# Designing a minibinder for a Planotetraspora SRPBCC protein

The surface covered here belongs to an SRPBCC family protein from Planotetraspora, possibly one domain of it. It combines aromatic side chains on strands, proline-containing loops, and a helix with both polar and nonpolar residues.

Target sequence: MRYEWGEYAFDGAVTVECPSADVLRWLVMPDLMSRWIAGLEAVTLIDSQPDVVGAHTRLDYGGGARSPGTFHGEVVELSDQILIRCYRPAFAQDKYERTVRYDLRAIGAATALRCSVQTRLLGVPAVLRRLPQRNEQVHLNRSLERLRSLAGGRQQLPLLRRIRDSGLQAQPL

Starting binder: MSRREELLEEAKELADELFENGKIMDSVYFQLYYYFVLQANSDDDDVDDNLEEAIEGLQEIARE

Here is the predicted structure of the unmutated complex.
Amino acid sequence: MRYEWGEYAFDGAVTVECPSADVLRWLVMPDLMSRWIAGLEAVTLIDSQPDVVGAHTRLDYGGGARSPGTFHGEVVELSDQILIRCYRPAFAQDKYERTVRYDLRAIGAATALRCSVQTRLLGVPAVLRRLPQRNEQVHLNRSLERLRSLAGGRQQLPLLRRIRDSGLQAQPL
Amino acid sequence: MSRREELLEEAKELADELFENGKIMDSVYFQLYYYFVLQANSDDDDVDDNLEEAIEGLQEIARE
């Protein structure tokens, strides 16, 4: 066997002009995730609680019936300051893992958000090694800027949604 | 049909063939698909170049 594990990582950061609890809601709630993550068409909650360790979502990036465009994500760590999800595709589970870590730090009324992505997969041919790294970094940066614009500044959530507690605000610890 | 759409269709067909013929692993097939989705949804000026580079790499693998 001459297959090797490929590993690559990216990170990005933005400052979001809202409290960290609000930012965290944008990171965990399926209807909010689809609004800022580039290329994401749908997020389906597999259980009834999106904001707990063990929460399982199916992320659909589209691409047709023969496409492997589905990630299954599980929350493996969640607190006021950290969200970690582990993503695996439906049919290459033992050969592909993508870990996404968010770090949140309150700065007054704003939040410093850092997103770190680490991908490990088996068997990448040499001629293809550079393709994922370049484009994923660009898309991470764009997704984070979209999040900043939507969650902060002039693109606030509707007032109706502000009066309903999120599960995260019910778990401030 | 745009140039991007033509390149995406060609790249997907190549990737499908390589996977069906056992020339790339399922992990790589998944990552290629994800890469194609990102290109399909990109506003960047370099999408065509990126897809052409991917097609060239896939063709090289096919010729093994």

The binder lays its second helix across this surface, with its third helix alongside. It is 64 residues long, so any higher residue number belongs to the target. All structures and binding effects below are computed, not measured at the bench.

## E20W + D26F + L38Q

E20W + D26F + L38Q is predicted to bind far worse than the start, with no reliable binding mode. Binder Asp26 normally forms a salt bridge with target Lys95, which phenylalanine cannot do, and Leu38 rests against Glu136 and His139. Either change could matter, while binder Glu20 has no consistent contact to lose.

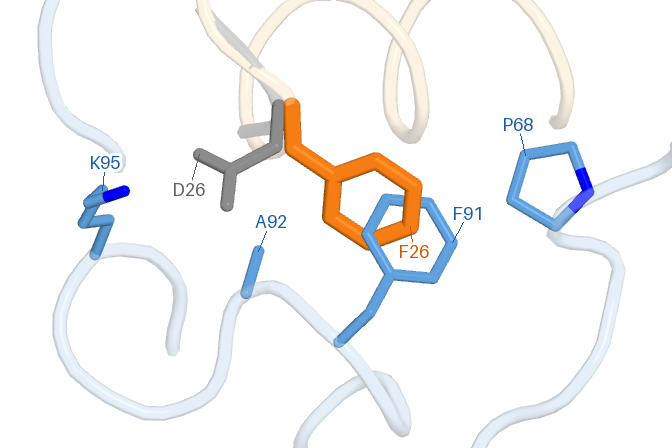
D26F overlaid on the earlier pose near target Phe91 and Lys95, with the old side chain gray, the new one orange and target residues blue. These views use one predicted model apiece and draw its polar contacts as dashes; the description keeps to bonds found in a majority of the models.

## Y34M + V37I + L38V

With Y34M + V37I + L38V, predicted affinity decreases sharply and the placement becomes uncertain. Binder Tyr34 lies against target Tyr61 and Phe71 and hydrogen-bonds to Arg98, while binder Val37 also touches Tyr61. Altering both while shortening Leu38 may disturb too much of one helix face.

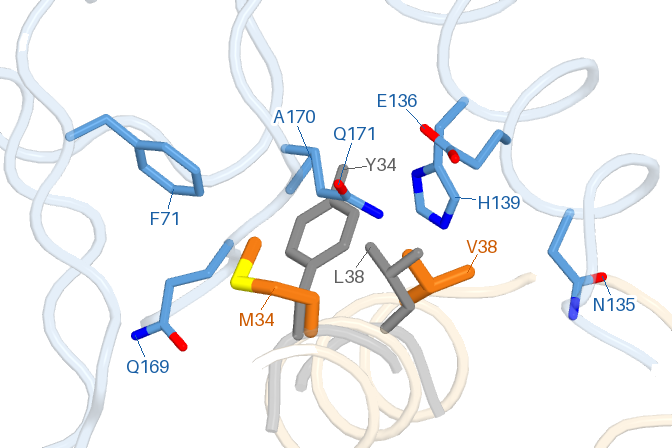
Y34M and L38V with target Phe71, Glu136 and His139.

## V28T + L38F

V28T + L38F is computed to be strongly unfavorable. Binder Thr28 hydrogen-bonds to the Gly123 backbone but loses valine's contact with Val124. Phe38 meets Asn135 and Val138 instead of Glu136 and His139. The binder shifts and Asp26 loses its packing, suggesting that the new hydrogen bond cannot make up for a poorer fit.

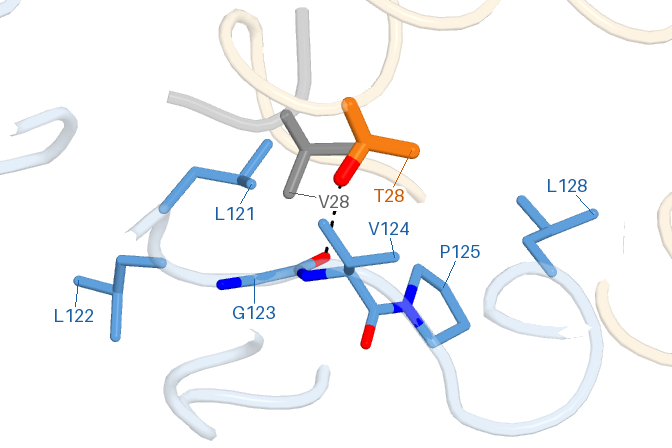
V28T beside target Gly123, Val124 and Pro125.

## M25G + Q39E + N50Q

M25G + Q39E + N50Q is predicted to weaken binding greatly, leaving no dependable pose. Glycine removes the binder side chain that sits among target Tyr3, Lys95 and Leu122. Binder Gln39, which hydrogen-bonds to Asn135, becomes an acid, possibly unwelcome near Glu136. Binder Asn50 only grazes the target.

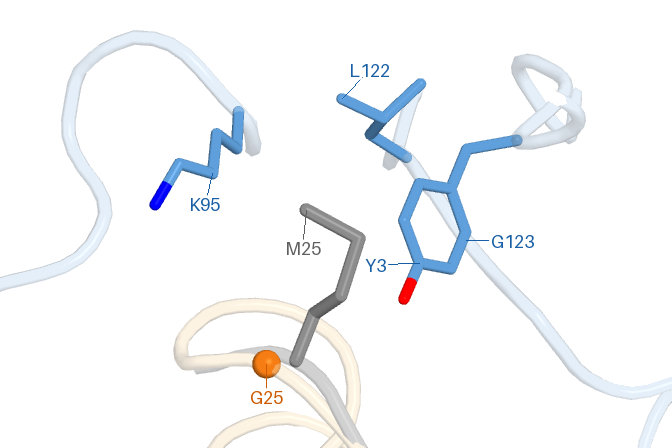
M25G overlaid on the earlier pose near target Tyr3, Lys95 and Leu122.

## K12Y + Y34L + Q39L

K12Y + Y34L + Q39L is predicted to bind better and becomes the best design so far. Binder Tyr12 reaches Arg66, where lysine had no steady contact, and binder Asp16 and Tyr33 engage that arginine too. Leu34 keeps only target Tyr61, while Leu39 trades a hydrogen bond for packing on Asn135. Replacing a positive charge with a ring beside an arginine is a plausible source of the gain, though no swap is isolated.

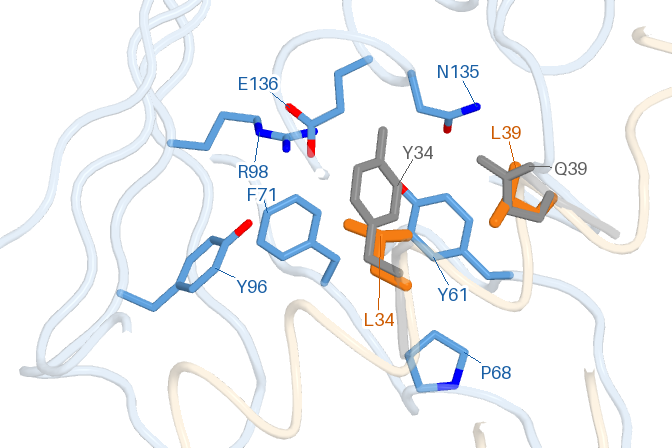
Y34L and Q39L with target Tyr61, Arg98 and Asn135.

## L38F + D46S + E53Q

For L38F + D46S + E53Q, predicted affinity decreases steeply, and no convincing complex emerges. In the best design so far, binder Asp46 pairs with Arg134 and Glu53 with Arg130. Both charges disappear while a bulky ring replaces the leucine against His139, so electrostatics and shape are both suspects.

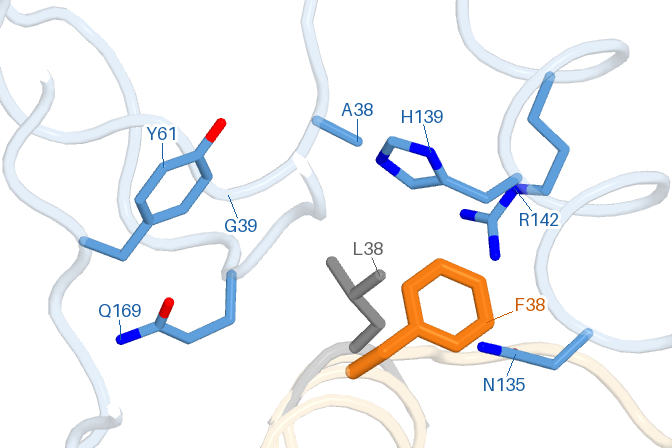
L38F near target Asn135, His139 and Arg142.

## M25I + D26Y + Y35I

M25I + D26Y + Y35I is predicted to bind much more weakly, with its position unresolved. The binder again gives up the acid facing Lys95. Branched isoleucines also replace flexible Met25 and the Tyr35 ring that covers Leu131, Pro132 and Asn135, and may fit those sites poorly.

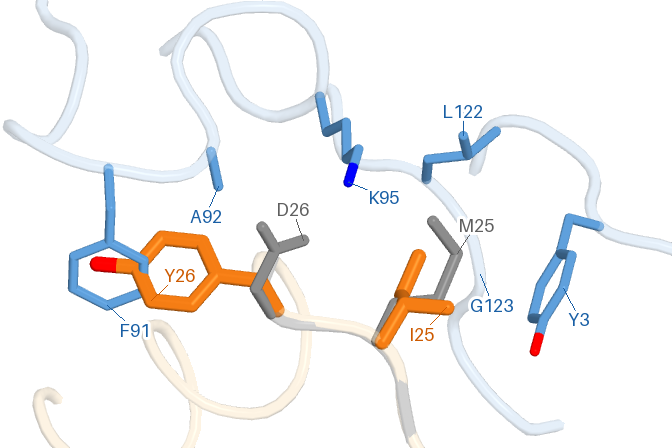
D26Y and M25I overlaid on the earlier pose near target Tyr3, Lys95 and Leu122.

## D44H + N50Q

D44H + N50Q leaves predicted affinity about the same, and neither swap is kept. Binder His44 touches Val138 in place of a salt bridge to Arg142, and Gln50 leans on Arg134 instead of hydrogen-bonding to it. These polar contacts appear replaceable.

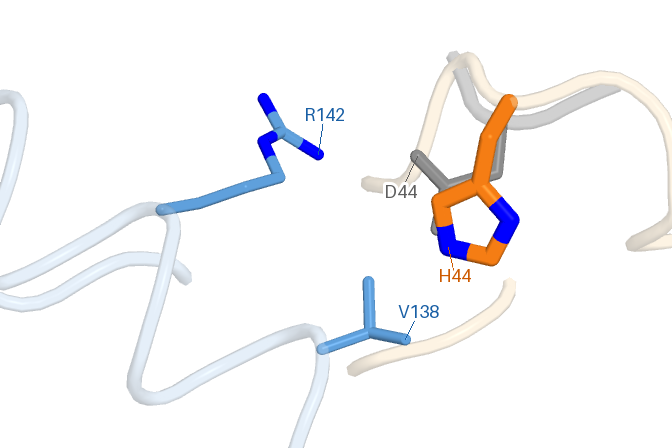
D44H with target Val138 and Arg142.

## L34Y + Y35N + A54I

L34Y + Y35N + A54I is predicted to strengthen binding, and all three swaps carry forward. Restored binder Tyr34 regains Glu136 and its hydrogen bond to Arg98. Asn35 hydrogen-bonds to Asn135 and Glu136 but gives up Leu131, which Ile54 now packs against where alanine hardly reached. The pair seems to divide the work, with an amide for the polar groups and a hydrocarbon for the leucine.

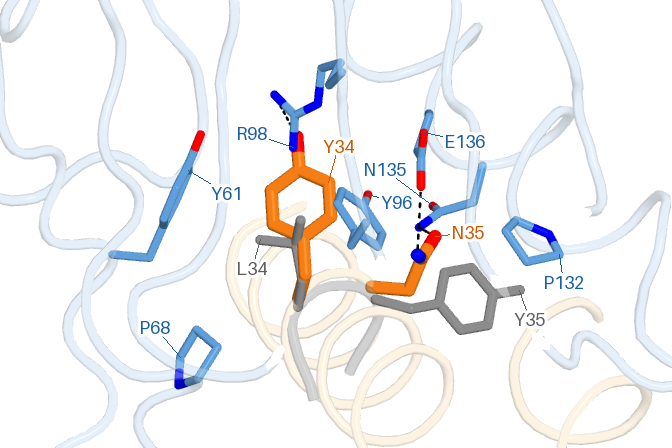
L34Y and Y35N with target Arg98, Asn135 and Glu136.

## Y12E + N35V

Y12E + N35V is computed to be very unfavorable, and the binder has no trustworthy placement. Valine cannot reproduce binder Asn35's side-chain hydrogen bonds and is less comfortable in a helix than leucine or alanine. Glu12 could in principle pair with Arg66, but it lacks the ring that packed there.

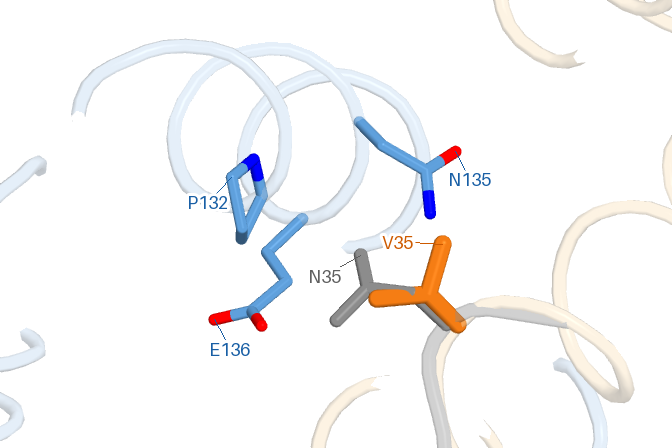
N35V overlaid on the earlier pose near target Pro132, Asn135 and Glu136.

## Y33Q + L38I + I61V

Y33Q + L38I + I61V is predicted to bind worse. Binder Gln33 keeps Pro68 but loses Arg66, and the shorter Val61 no longer reaches Val127. Ile38 still touches Glu136 and His139, though without leucine's backbone hydrogen bond to the histidine. Several modest losses probably add up.

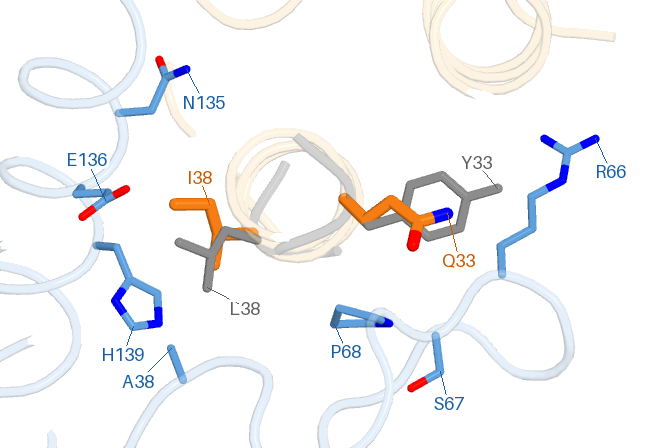
L38I and Y33Q with target Arg66, Pro68 and His139.

## F30W + E53Y

With F30W + E53Y, predicted affinity decreases. Binder Trp30 retains phenylalanine's neighbors, including Phe71, Pro89 and Tyr96, and adds a hydrogen bond to the Pro68 backbone. Tyr53 stays on Leu131 but forfeits the Arg134 salt bridge. The lost charge or crowding by the larger indole could be responsible.

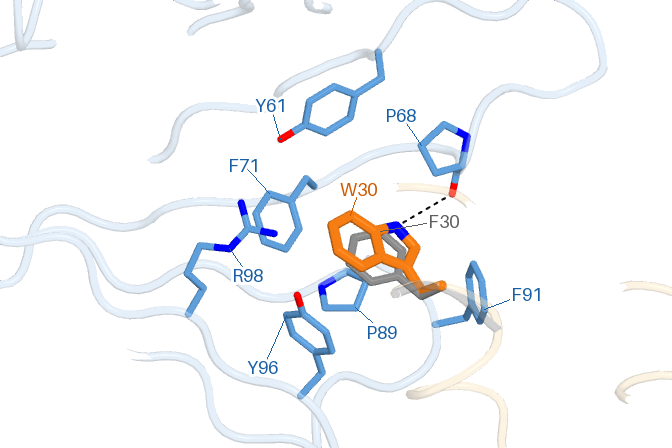
F30W among target Pro68, Phe71, Pro89 and Tyr96.

## M25S + L38I

M25S + L38I is predicted to weaken binding substantially. Binder Ser25 hydrogen-bonds to the Leu122 backbone but loses methionine's packing. Ile38 keeps only His139, without the backbone hydrogen bond. Grip seems to loosen at both ends of the second helix.

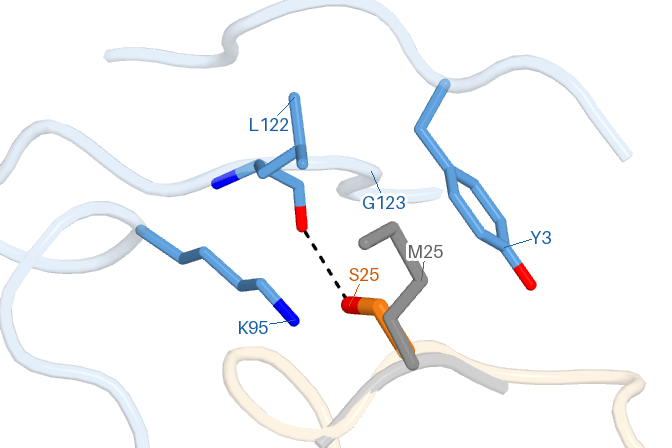
M25S near target Tyr3, Lys95 and Leu122.

## M25S + N41H + G57A

M25S + N41H + G57A is predicted to bind about as well as the best design so far, which stays in place. Here binder Ser25 touches target Tyr3 as well as bonding to Leu122. His41 meets target Gly39, losing a backbone bond to Arg142, and Ala57 reaches Val127 and Leu128. Serine is therefore tolerable in this setting, which casts suspicion on L38I in the previous variant, although the other swaps may mask a cost.

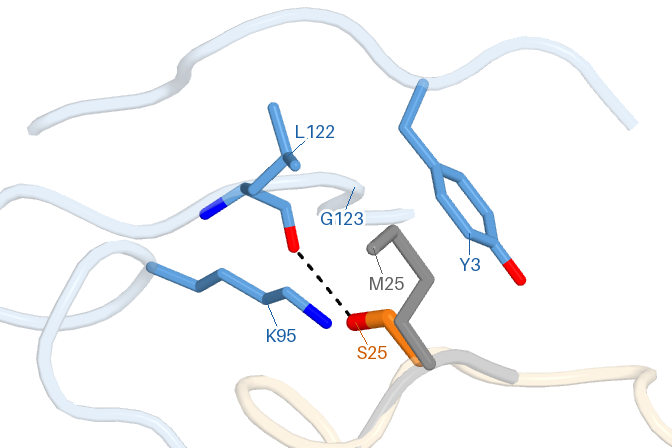
M25S with target Tyr3, Leu122 and Gly123.

## M25D + N35Q + I54A

M25D + N35Q + I54A is predicted to bind far more weakly. Binder Asp25 gains a salt bridge to Lys95 but sheds methionine's packing, and neighboring Asp26 loses some of its own. Gln35 preserves the hydrogen bonds, while Ala54 largely uncovers Leu131. Lost nonpolar contact is a likely explanation.

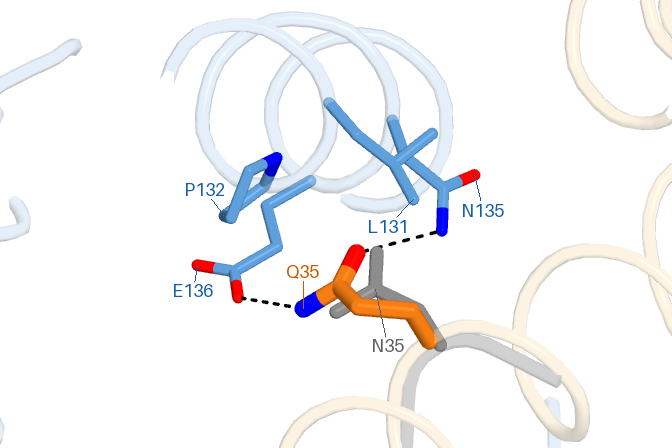
N35Q with target Pro132, Asn135 and Glu136.

## L38S + N41S + E53M

Predicted affinity for L38S + N41S + E53M decreases greatly. Binder Ser38 keeps His139 but loses Glu136, as does Asn35. Ser41 drops the backbone bond to Arg142, and Met53 cannot pair with Arg134. Together these changes appear to loosen the hold along the target helix.

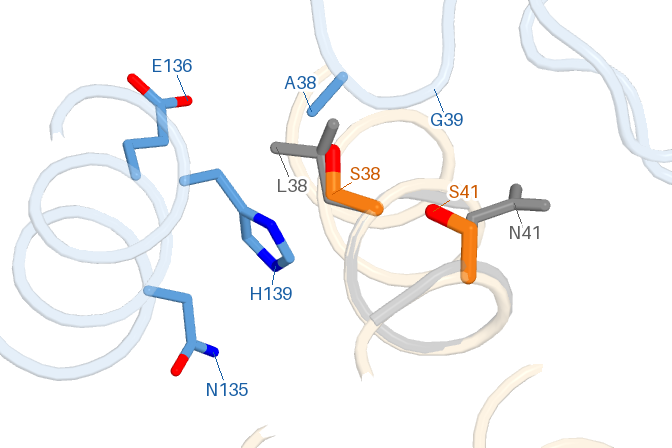
L38S and N41S near target Gly39, Glu136 and His139.

## F30W + Y34H + D46Y

F30W + Y34H + D46Y is computed to be unfavorable. Binder Trp30 again bonds to the Pro68 backbone, and Tyr46 picks up Val138. His34 hydrogen-bonds to target Tyr61 but leaves Arg98 and Glu136, and Asn35 also loses Glu136. Since leucine at binder position 34 lacked those contacts in an improved variant, histidine's shorter reach may not be the whole explanation.

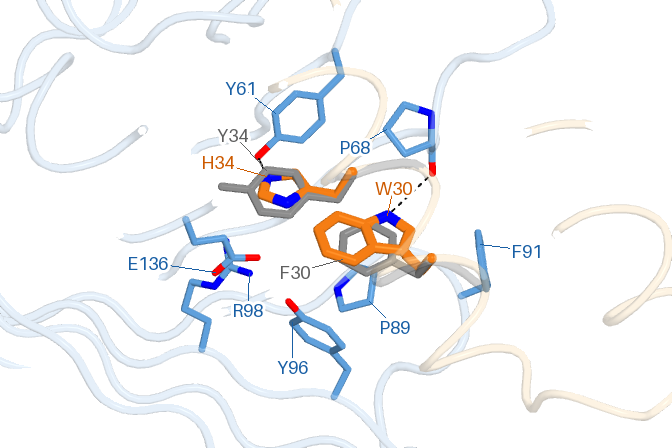
F30W and Y34H with target Tyr61, Pro68 and Arg98.

## D45P + G57A

D45P + G57A is predicted to bind more tightly, and both swaps are kept. Binder Ala57 packs against Val127, which glycine scarcely reaches, and alanine also favors a helix. Pro45 makes no steady target contact, so contacts cannot explain any contribution from it, though it may stiffen its loop. G57A also appeared in a neutral variant, so it cannot take sole credit.

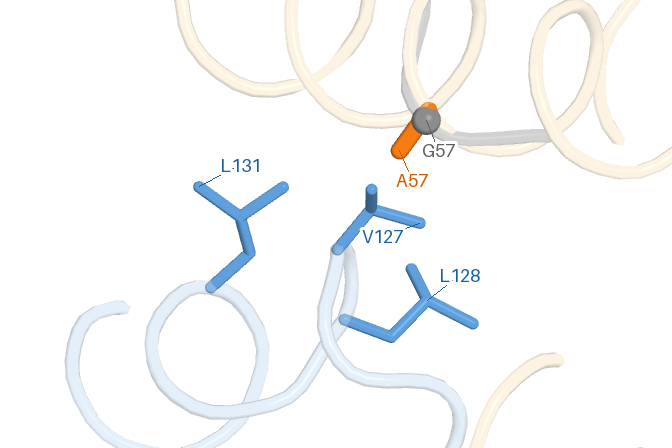
G57A beside target Val127, Leu128 and Leu131.

## What this target wants from a binder

That last variant is the best overall. It carries K12Y + Y35N + Q39L + D45P + A54I + G57A and is predicted to bind far better than the start, with a confidently modelled interface.

Final binder: MSRREELLEEAYELADELFENGKIMDSVYFQLYYNFVLLANSDDPDVDDNLEEIIEALQEIARE

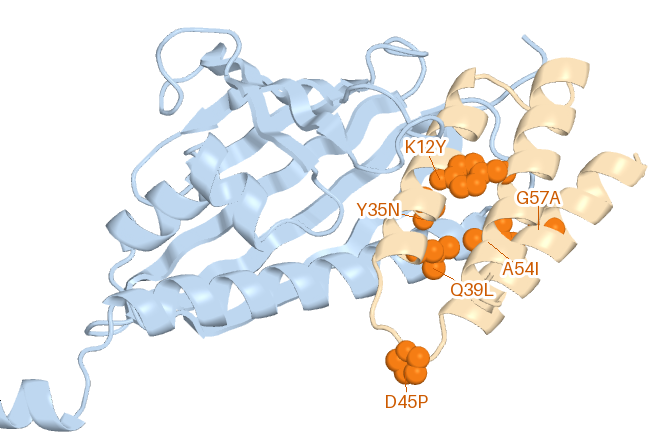
The final complex, with the target pale blue, the binder pale orange and side chains that differ from the start as orange spheres.

Because the swaps came in groups, individual preferences remain inferences. On the binder's second helix, the predictions favor Phe30 in the aromatic pocket, Tyr34 reaching Arg98, a hydrogen-bonding Asn35 facing Asn135 and Glu136, and Leu38 against His139. Binder Met25 and Asp26 supply packing and a complementary charge near Lys95, while Tyr12 and Tyr33 offer rings to Arg66.

On the third helix, the predictions favor nonpolar Ile54, Ala57 and Ile61 along the patch formed by Val127, Leu128 and Leu131, with acidic Glu53 facing Arg134. The binder's polar contacts at positions 44 and 50 look more negotiable.

The predictions argue most consistently against replacing binder Leu38, since every variant that does so fares worse. They also disfavor variants with aromatics at binder position 26, tryptophan at 30, branched hydrocarbons at 35 or no charge at 53. Above all, they caution against trading snug packing for one extra hydrogen bond or salt bridge.